Client: The binder covers a patch of the target where a greasy centre of leucine, valine and phenylalanine is ringed by charged arginine, glutamate and aspartate, spread over loops, strands and the end of a helix. The target is the nickel-type superoxide dismutase maturation protease from Streptomyces, perhaps one domain of it, and the binder is a nanobody. Here are the two chains, each numbered straight through from its first residue rather than by an antibody scheme.
Target: MTEHGREPRALLGIAEVSGPSMYPTLRQGDQLLVHYHAPVRVGDIAVLKHPLQQDLLIVKRLVERRDGGWWVLGDNPGAEGDSRVFGAVPGELVLGRVRARYRPRAGDQRSVAGAVAWAFSALRPVLSDRSVSRRLRAR
Starting binder: QVQLVESGGGLVQAGGSLRLSCAASGSDFSKYGIGWYRQAPGKQRELVAAISVRGKALYADSVKGRFTLSRDNAKNTVYLQMNSLKPEDTAVYYCNVKDRKSYWGQGTQVTVSS

Co-folded model of the target and the binder:
Amino acid sequence: MTEHGREPRALLGIAEVSGPSMYPTLRQGDQLLVHYHAPVRVGDIAVLKHPLQQDLLIVKRLVERRDGGWWVLGDNPGAEGDSRVFGAVPGELVLGRVRARYRPRAGDQRSVAGAVAWAFSALRPVLSDRSVSRRLRAR
Amino acid sequence: QVQLVESGGGLVQAGGSLRLSCAASGSDFSKYGIGWYRQAPGKQRELVAAISVRGKALYADSVKGRFTLSRDNAKNTVYLQMNSLKPEDTAVYYCNVKDRKSYWGQGTQVTVSS
């Protein structure tokens, strides 16, 4: 029995983005609302266990079903460390779907316009995007 | 048709070293990531190491520090240097090209005696 294979309830959690692989969609320091055990489909951004490094979690876009698992790619065109290196990820390693991202304010901003701009951009839903998946498959 | 030939396996005592090679015909390795997998009797095939197009290698935690993956694009060959071998490394080792199709060779047996 694995803790991940028999979790019966939907759980929410927070994960922090580290590294540039999902730029521009997600940036270093973004806080992600993760819906664990949620059903996933092509176009979703998901949190996965890295297939080579047992305790490492990664965030990638689900691009297509392949070989009984998921072909996952980073949104950043220059990124490495996705299925082009480690191949399709078994579904058991897909832990949850990213629902939203919170982007902390970058610095102390004294202008009202700067504070207003930040407030409109700080919290955004992360929606499925099949067009991104299609573009990533083409590259 | 892509053909992959793994070689370099054999019998070695614990603590010993082996160097596996993976050579391809019909494909240009420089354009693809390459992975090494292993399958021990009664176990599922597991990814052991992978190297990106740009030459960045990643390793499973169980082999990190002991195995080194490198590529020689001029020879269209990938090498897995395996040091400090343990009996639990005993398996058939396969290389695999990371493109739209999965291509597998017949594998090379590595046996580590205690």
């Amino acid at each position: 029995m694995t803790e991940h294979g028999r979790e019966p309830r939907a759980l929410l959690g927070i994960a922090e983005v580290s590294g540039p692989s999902m730029y521009p969609t997600l940036r270093q320091g973004d806080q992600l609302l993760v819906h664990y055990h949620a059903p996933v489909r092509v176009g979703d951004i998901a949190v996965l266990k890295h297939p080579l490094q047992q305790d490492l979690l990664i965030v990638k876009r689900l691009v297509e079903r392949r070989d009984g698992g998921w072909w996952v790619l980073g949104d950043n065109p220059g990124a490495e460390g996705d299925s082009r290196v480690f191949g399709a990820v078994p579904g058991e390693l897909v832990l949850g779907r990213v629902r939203a991202r919170y982007r902390p304010r970058a610095g102390d901003q004294r202008s009202v316009a700067g504070a207003v701009a930040w407030a409109f951009s700080a919290l955004r839903p992360v929606l499925s995007d099949r067009s991104v998946s299609r573009r990533l498959r083409a590259r | 048709q892509v053909q992959l030939v793994e070689s370099g396996g054999g019998l070695v005592q614990a603590g010993g070293s082996l160097r596996l090679s993976c050579a391809a015909s019909g494909s240009d390795f420089s354009k693809y990531g390459i992975g090494w997998y292993r399958q021990a009797p009664g176990k599922q095939r597991e990814l052991v190491a992978a190297i990106s197009v740009r030459g960045k290698a990643l390793y499973a935690d169980s082999v990190k520090g002991r195995f080194t993956l490198s590529r020689d694009n001029a020879k269209n060959t990938v090498y897995l240097q395996m040091n400090s071998l343990k009996p639990e490394d005993t398996a058939v080792y396969y290389c695999n090209v990371k493109d739209r199709k999965s291509y597998w060779g017949q594998g090379t047996q590595v046996t580590v005696s205690s």
How does the starting design hold on?

Consultant: Everything I say about structure or binding comes from computational prediction; nothing here has been measured. In the model, the binder's Leu47 packs on the target's Leu52 and Phe86, and its Ala50 on Val85. In CDR2, Ser52 hydrogen-bonds to Glu80, while Arg54 forms a salt bridge with Glu80 and a hydrogen bond to the backbone of Gly78. In CDR3, Lys98 lies along Arg84 to Gly87, the backbone of Asp99 hydrogen-bonds to Arg66, and Ser102 hydrogen-bonds to Asp67. This design is the first reference.

Client: Take CDR2 first, with the mutation arginine 54 to tyrosine. Does it leave the binder binding better or worse than the reference?

Consultant: Worse, by prediction, so the reference stands. Arg54 has the salt bridge to the target's Glu80 and the bond to Gly78's backbone. Tyr54 isn't placed reliably enough to list new contacts. A likely reason is charge: tyrosine is neutral and cannot replace a salt bridge to glutamate.

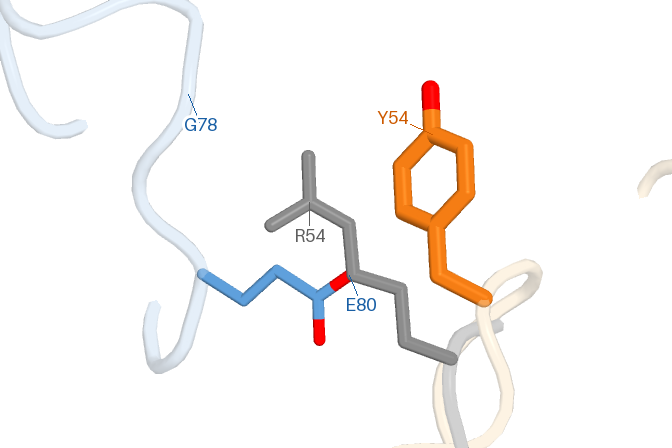
Arginine 54 to tyrosine, with the target's Gly78 and Glu80. In every panel, a dashed line is a polar contact in that particular model; the text goes by what most predictions agree on, which may be fewer bonds.

Client: Now serine 52 to arginine, also in CDR2. Does it affect how the binder binds?

Consultant: It seems to: predicted binding weakens, and the reference is kept. Ser52 hydrogen-bonds to the target's Glu80. Arginine would bring an opposite charge to that glutamate, yet the model gives it no dependable position. Perhaps the much larger side chain is hard to fit where serine sits.

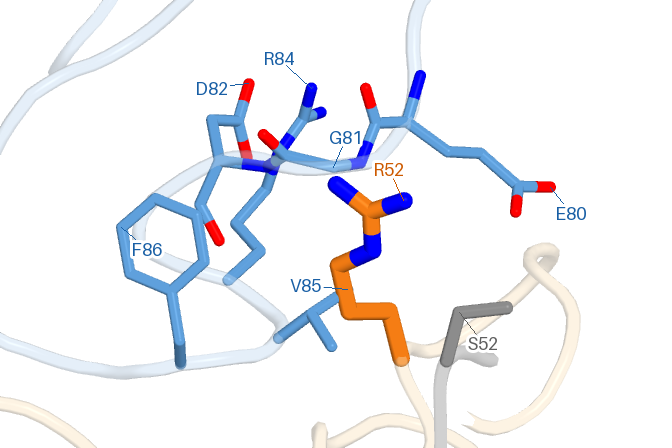
Serine 52 to arginine, laid onto the earlier design's pose, with the target's Glu80, Gly81, Asp82, Arg84, Val85 and Phe86.

Client: At the same position, serine 52 to isoleucine: helps, hurts or neutral?

Consultant: Hurts, according to the predictions; the reference doesn't change. The serine's hydrogen bond to Glu80 is again what is at stake, and the contacts of Ile52 can't be read with confidence. Isoleucine's side chain is purely hydrocarbon, so it cannot make that bond, which may be the cost.

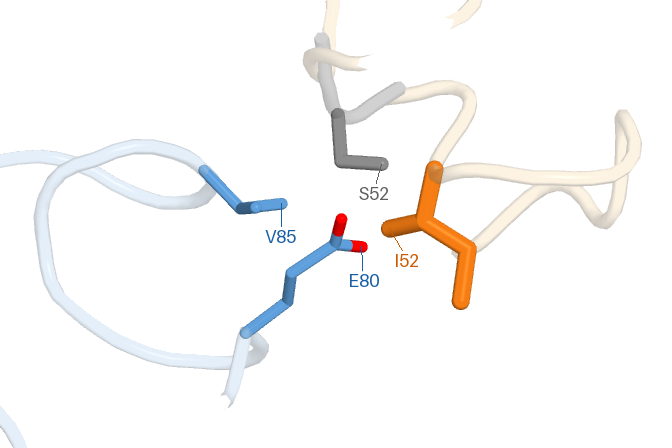
Serine 52 to isoleucine, with the target's Glu80 and Val85.

Client: Next door, isoleucine 51 to leucine. Is that design better or worse than the reference?

Consultant: Worse, the model expects, and it is set aside. Ile51 only grazes the target's Val85, and Leu51 has no trustworthy placement. The two side chains are equally greasy and alike in size, so the contacts don't explain the result.

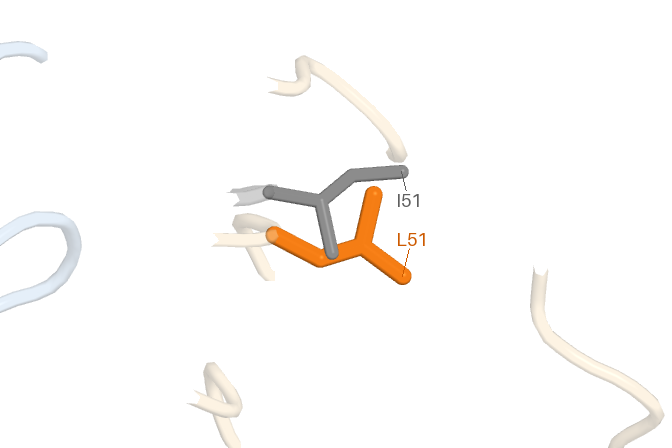
Isoleucine 51 to leucine; no target residue is close enough to be drawn.

Client: The next design carries two mutations, glycine 33 to tyrosine in CDR1 and serine 52 to glycine in CDR2. Do they affect binding?

Consultant: They seem to: binding is predicted to weaken, and the reference remains. Gly33 makes only slight contact with the target's Arg84, while Ser52 has its hydrogen bond to Glu80. Neither new residue is modelled clearly. Glycine has no side chain to replace serine's bond, but the added tyrosine could equally be at fault; the pair can't be separated.

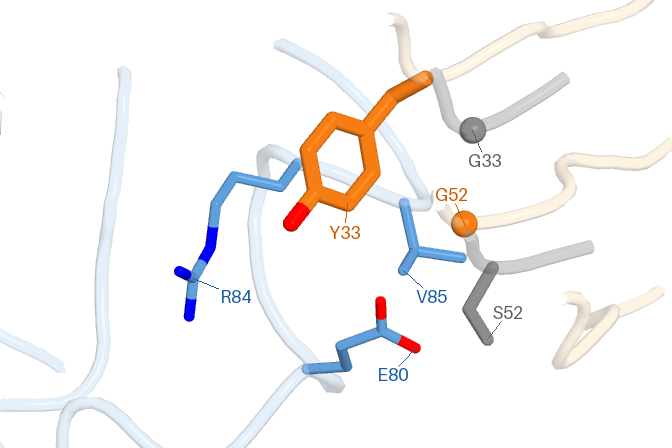
Glycine 33 to tyrosine and serine 52 to glycine, with the target's Glu80, Arg84 and Val85.

Client: Another pair: serine 52 to lysine, and lysine 98 to phenylalanine in CDR3. Help, hurt or neutral?

Consultant: Hurt, in the predictions, so neither is carried forward. Ser52 bonds to Glu80, and Lys98 packs along the target's Arg84, Val85, Phe86 and Gly87. The replacements have no settled contacts. Phenylalanine should in principle suit Val85 and Phe86, but these contacts can't say which mutation does the damage.

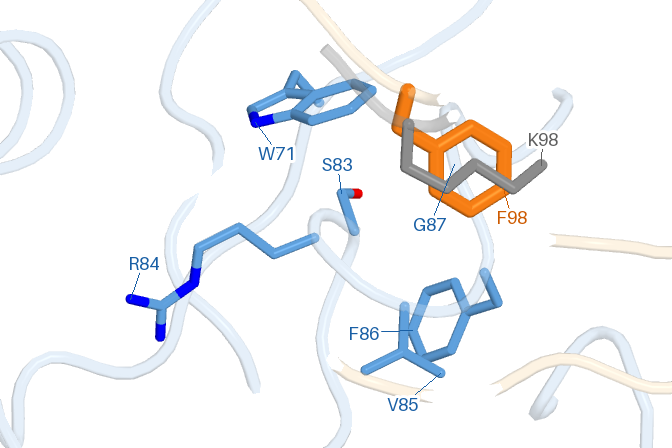
Lysine 98 to phenylalanine, laid onto the earlier design's pose, with the target's Trp71, Ser83, Arg84, Val85, Phe86 and Gly87.

Client: Back in CDR2, arginine 54 to asparagine together with lysine 56 to histidine. Better or worse than the reference?

Consultant: Worse, as modelled, and the reference holds. Arg54 carries the salt bridge to the target's Glu80, and Lys56 just brushes the same glutamate. The new side chains can't be located with confidence. Asparagine is neutral, so losing the salt bridge is a plausible cause, though histidine's share is unknown.

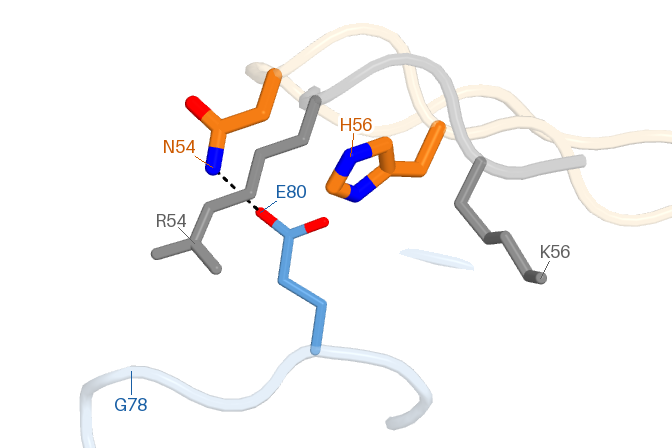
Arginine 54 to asparagine and lysine 56 to histidine, with the target's Gly78 and Glu80.

Client: Arginine 100 to glutamate, in CDR3. Does this mutation affect binding?

Consultant: It appears to: predicted binding weakens, and the reference stays. This one is instructive, because Arg100 lies near the target's Arg66, a like charge, and glutamate should look more welcome there. The model doesn't place Glu100 reliably, and the contacts offer no explanation. Simple charge matching is not enough to forecast this position.

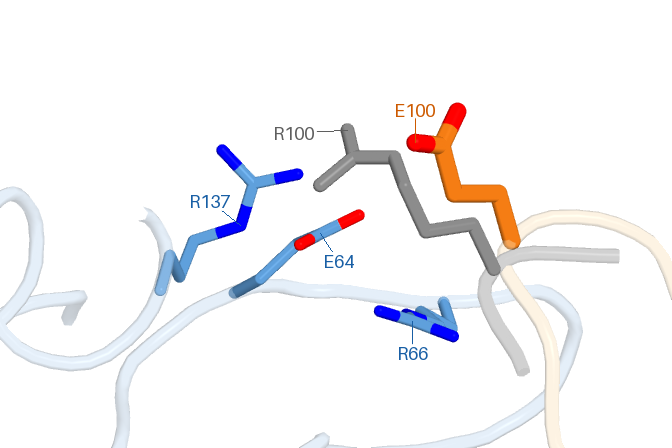
Arginine 100 to glutamate, with the target's Glu64, Arg66 and Arg137.

Client: Leucine 58 to methionine, at the end of CDR2. Helps, hurts or neutral?

Consultant: Helps, the predictions say, and this design becomes the reference. Leu58 makes only glancing contact with the target's His50, Leu52 and Val85; Met58 packs properly on Val85. Methionine is greasy like leucine but longer and more flexible, which may let it settle against the valine.

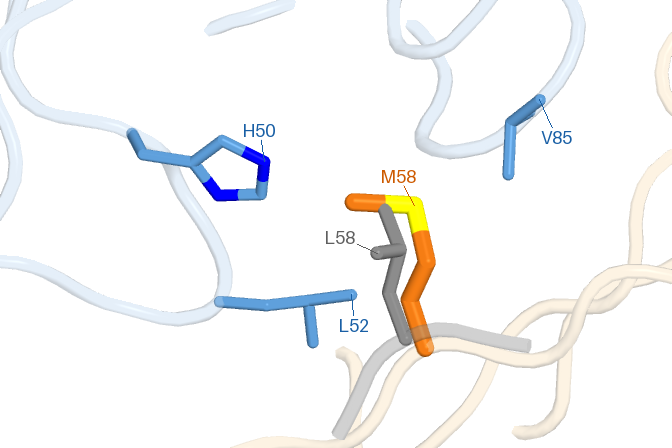
Leucine 58 to methionine, with the target's His50, Leu52 and Val85.

Client: On that new reference, tyrosine 59 to histidine plus arginine 100 to tyrosine. Does the pair leave binding better or worse?

Consultant: Worse, by the model's estimate, so Met58 alone is kept. Tyr59 lightly touches the target's Leu52 and Gln53. In this reference Arg100 hydrogen-bonds to Arg66 through its backbone and to the backbone of Arg137 through its side chain. Neither replacement has a clear pose. Losing arginine's side-chain bond may matter, but histidine 59 could also contribute.

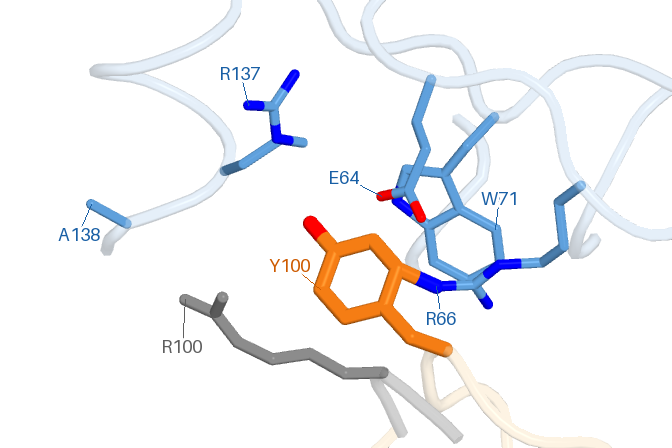
Arginine 100 to tyrosine, with the target's Glu64, Arg66, Trp71, Arg137 and Ala138.

Client: Serine 52 to methionine. Does that affect how the binder binds?

Consultant: It seems to, and strongly: binding is predicted to weaken by a wide margin. The reference is unchanged. Ser52 now sits only lightly against the target's Glu80 and Val85, without the earlier hydrogen bond, and Met52 can't be placed with assurance. Size is a reasonable suspect, since methionine is far bulkier than serine.

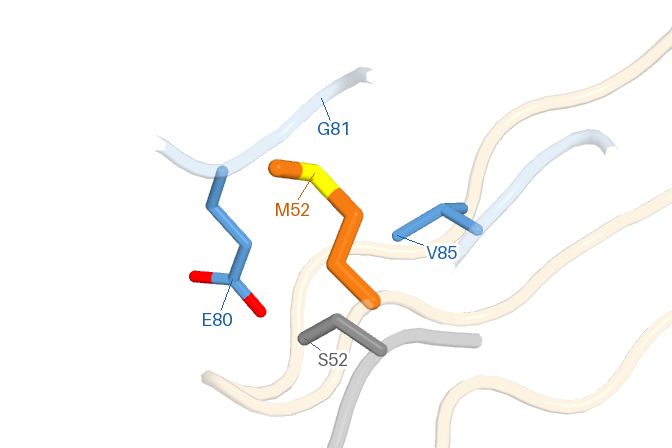
Serine 52 to methionine, with the target's Glu80, Gly81 and Val85.

Client: Isoleucine 51 to alanine: helps, hurts or neutral?

Consultant: Hurts, in prediction, and it is not kept. Ile51 still has just a faint contact with Val85, and Ala51 yields no reliable one. Alanine is smaller, but the similarly sized leucine also did worse here, so lost bulk can't be the whole story. The contacts leave the cause open.

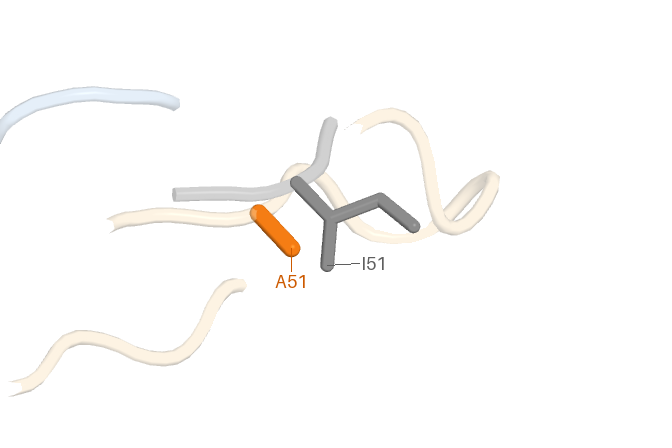
Isoleucine 51 to alanine; no target residue is close enough to be drawn.

Client: Two aromatics together: methionine 58 to phenylalanine and lysine 98 to tyrosine. Is the design better or worse than the reference?

Consultant: Much worse, the predictions indicate, so Met58 and Lys98 both stay. Met58 packs on the target's Val85, and Lys98 on Arg84 through Gly87. Neither aromatic has a dependable pose. Rigid rings may adapt less well than these flexible chains, but the two effects can't be told apart.

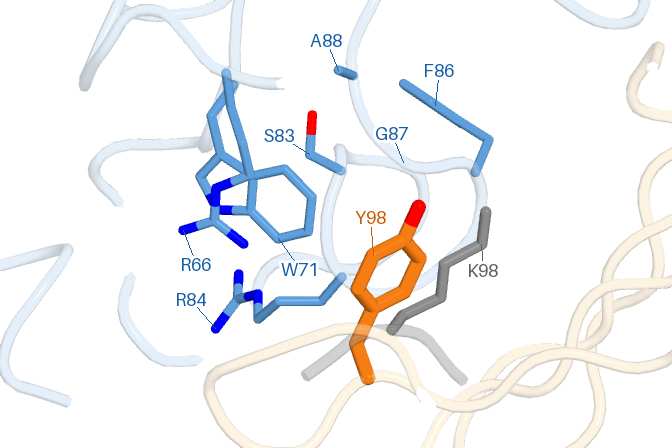
Lysine 98 to tyrosine, with the target's Arg66, Trp71, Ser83, Arg84, Phe86, Gly87 and Ala88.

Client: Serine 102 to threonine, late in CDR3. Does it affect binding?

Consultant: It seems to: predicted binding improves, and this design is the new reference. Ser102 hydrogen-bonds to the target's Asp67; Thr102 bonds to both Asp67 and Arg66. Threonine keeps the hydroxyl and adds a methyl group, so the original bonding ability survives. Elsewhere, Ser52 regains its bond to Glu80, and Lys98 gives up Arg84 but packs on Trp71 and hydrogen-bonds to Val85's backbone.

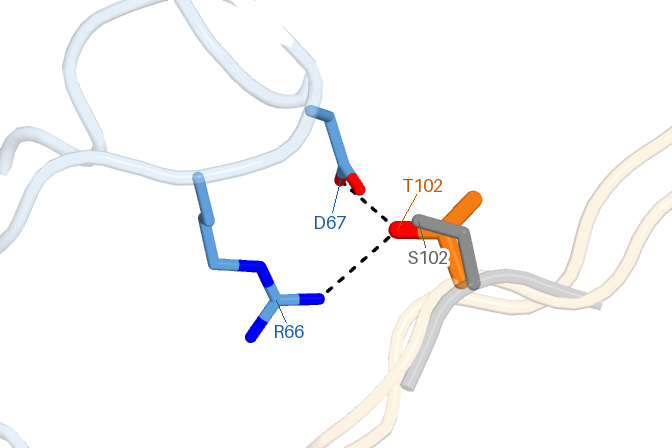
Serine 102 to threonine, with the target's Arg66 and Asp67.

Client: With Thr102 in place, lysine 101 to leucine. Helps, hurts or neutral?

Consultant: Hurts, the model suggests, so Lys101 is retained. That may surprise, because Lys101 hardly meets the target's Arg66, whereas Leu101 packs on Gly68, Ala88 and Pro90 and pairs backbone to backbone with Asp67. But the whole pose shifts. Asp99 gains a salt bridge to Arg66, while Ala50 loses Val85, and Ser52 and Arg54 lose Glu80. Perhaps those losses outweigh the gains.

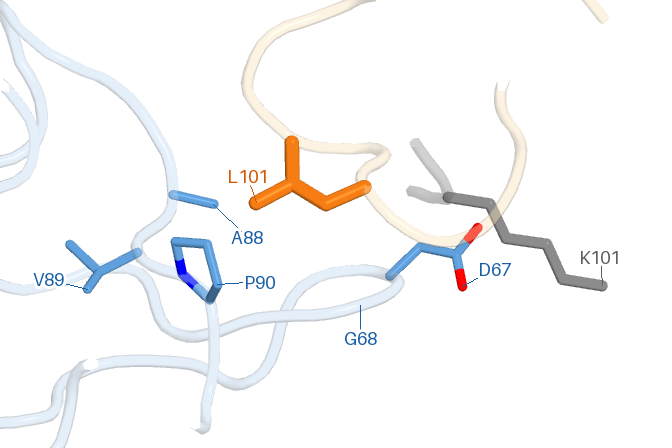
Lysine 101 to leucine, the old binder laid onto the new pose, with the target's Asp67, Gly68, Ala88, Val89 and Pro90.

Client: The same leucine at 101, now combined with lysine 98 to glycine. Better or worse than the reference?

Consultant: Better, as predicted, and both mutations enter the reference. Lys98 gives up its packing on Trp71, Val85, Phe86 and Gly87, but Gly98 pairs backbone to backbone with the target's Ala88. Leu101 again packs on Gly68, Ala88 and Pro90 and bonds to Asp67. The pose shifts and the CDR2 contacts to Glu80 go, yet Ala50 now packs on Phe86, and Ser52 and Lys56 on Val85. Since leucine alone did worse, the gain belongs to the pair; perhaps removing lysine's bulk makes room for the shifted loop.

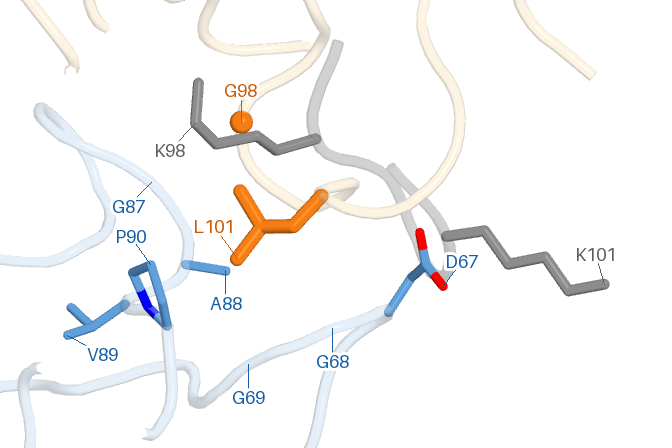
Lysine 98 to glycine and lysine 101 to leucine, the old binder laid onto the new pose, with the target's Asp67, Gly68, Gly69, Gly87, Ala88, Val89 and Pro90.

Client: On this reference, serine 52 to aspartate. Does it affect binding?

Consultant: It seems to, and heavily: binding is predicted to weaken a great deal, so Ser52 stays. Asp52 still packs on the target's Val85 as serine does, but it brings a negative charge close to Glu80, and that repulsion is the likely problem. Lys56 also loses Val85, and the backbones of Leu101 and Thr102 lose their bonds to Asp67.

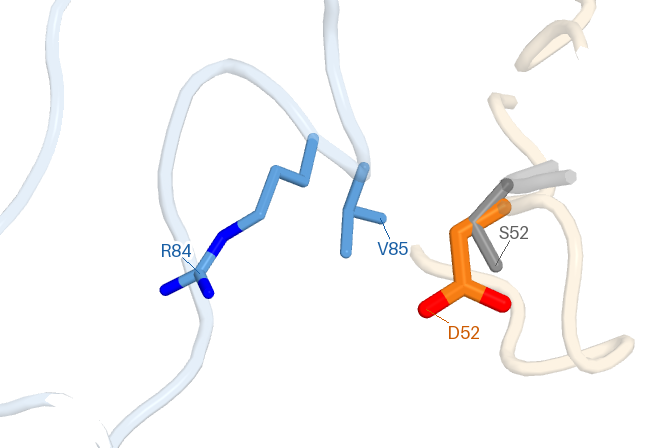
Serine 52 to aspartate, with the target's Arg84 and Val85.

Client: So which design stands as the best overall?

Consultant: The one with Met58, Gly98, Leu101 and Thr102. It is predicted to bind far better than the starting design, though its modelled interface earns only moderate confidence.
Final binder: QVQLVESGGGLVQAGGSLRLSCAASGSDFSKYGIGWYRQAPGKQRELVAAISVRGKAMYADSVKGRFTLSRDNAKNTVYLQMNSLKPEDTAVYYCNVGDRLTYWGQGTQVTVSS

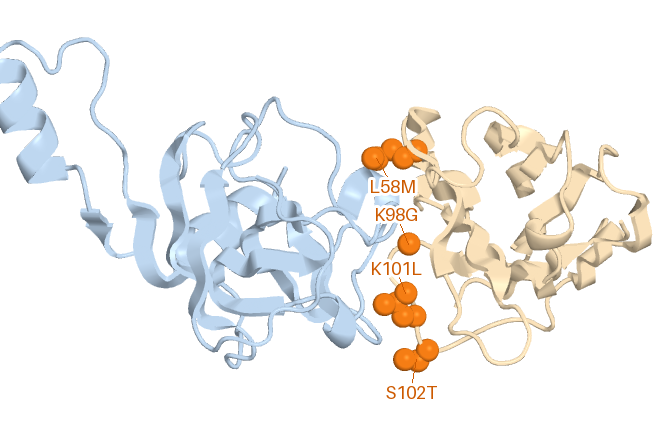
The whole final complex, target pale blue and binder pale orange, with the side chains that differ from the start as orange spheres.

Client: What, then, does this target want from a binder?

Consultant: The predictions favor a greasy, flexible side chain at 58 against the target's Val85: methionine does better than leucine, while phenylalanine fails in company with another change. Leu47 and Ala50 add packing around Phe86. At 52, keep serine. Arginine, isoleucine, methionine and aspartate all do worse there alone, and lysine and glycine do worse in pairs, so avoid bulk and negative charge beside Glu80.

In CDR3, favor threonine at 102 for its hydroxyl near Asp67, and an acid at 99, which forms a salt bridge with Arg66 in the final model. Leucine at 101 suits Gly68, Ala88 and Pro90, but only with glycine at 98 is it predicted to pay off; glycine 98 alone is untested. Keep isoleucine 51 and arginine 100, even though the contacts don't fully say why. Arginine 54 also looks worth keeping, though its contacts with Glu80 belong to the earlier pose. Above all, judge a mutation by the whole pose: a new contact can cost several others.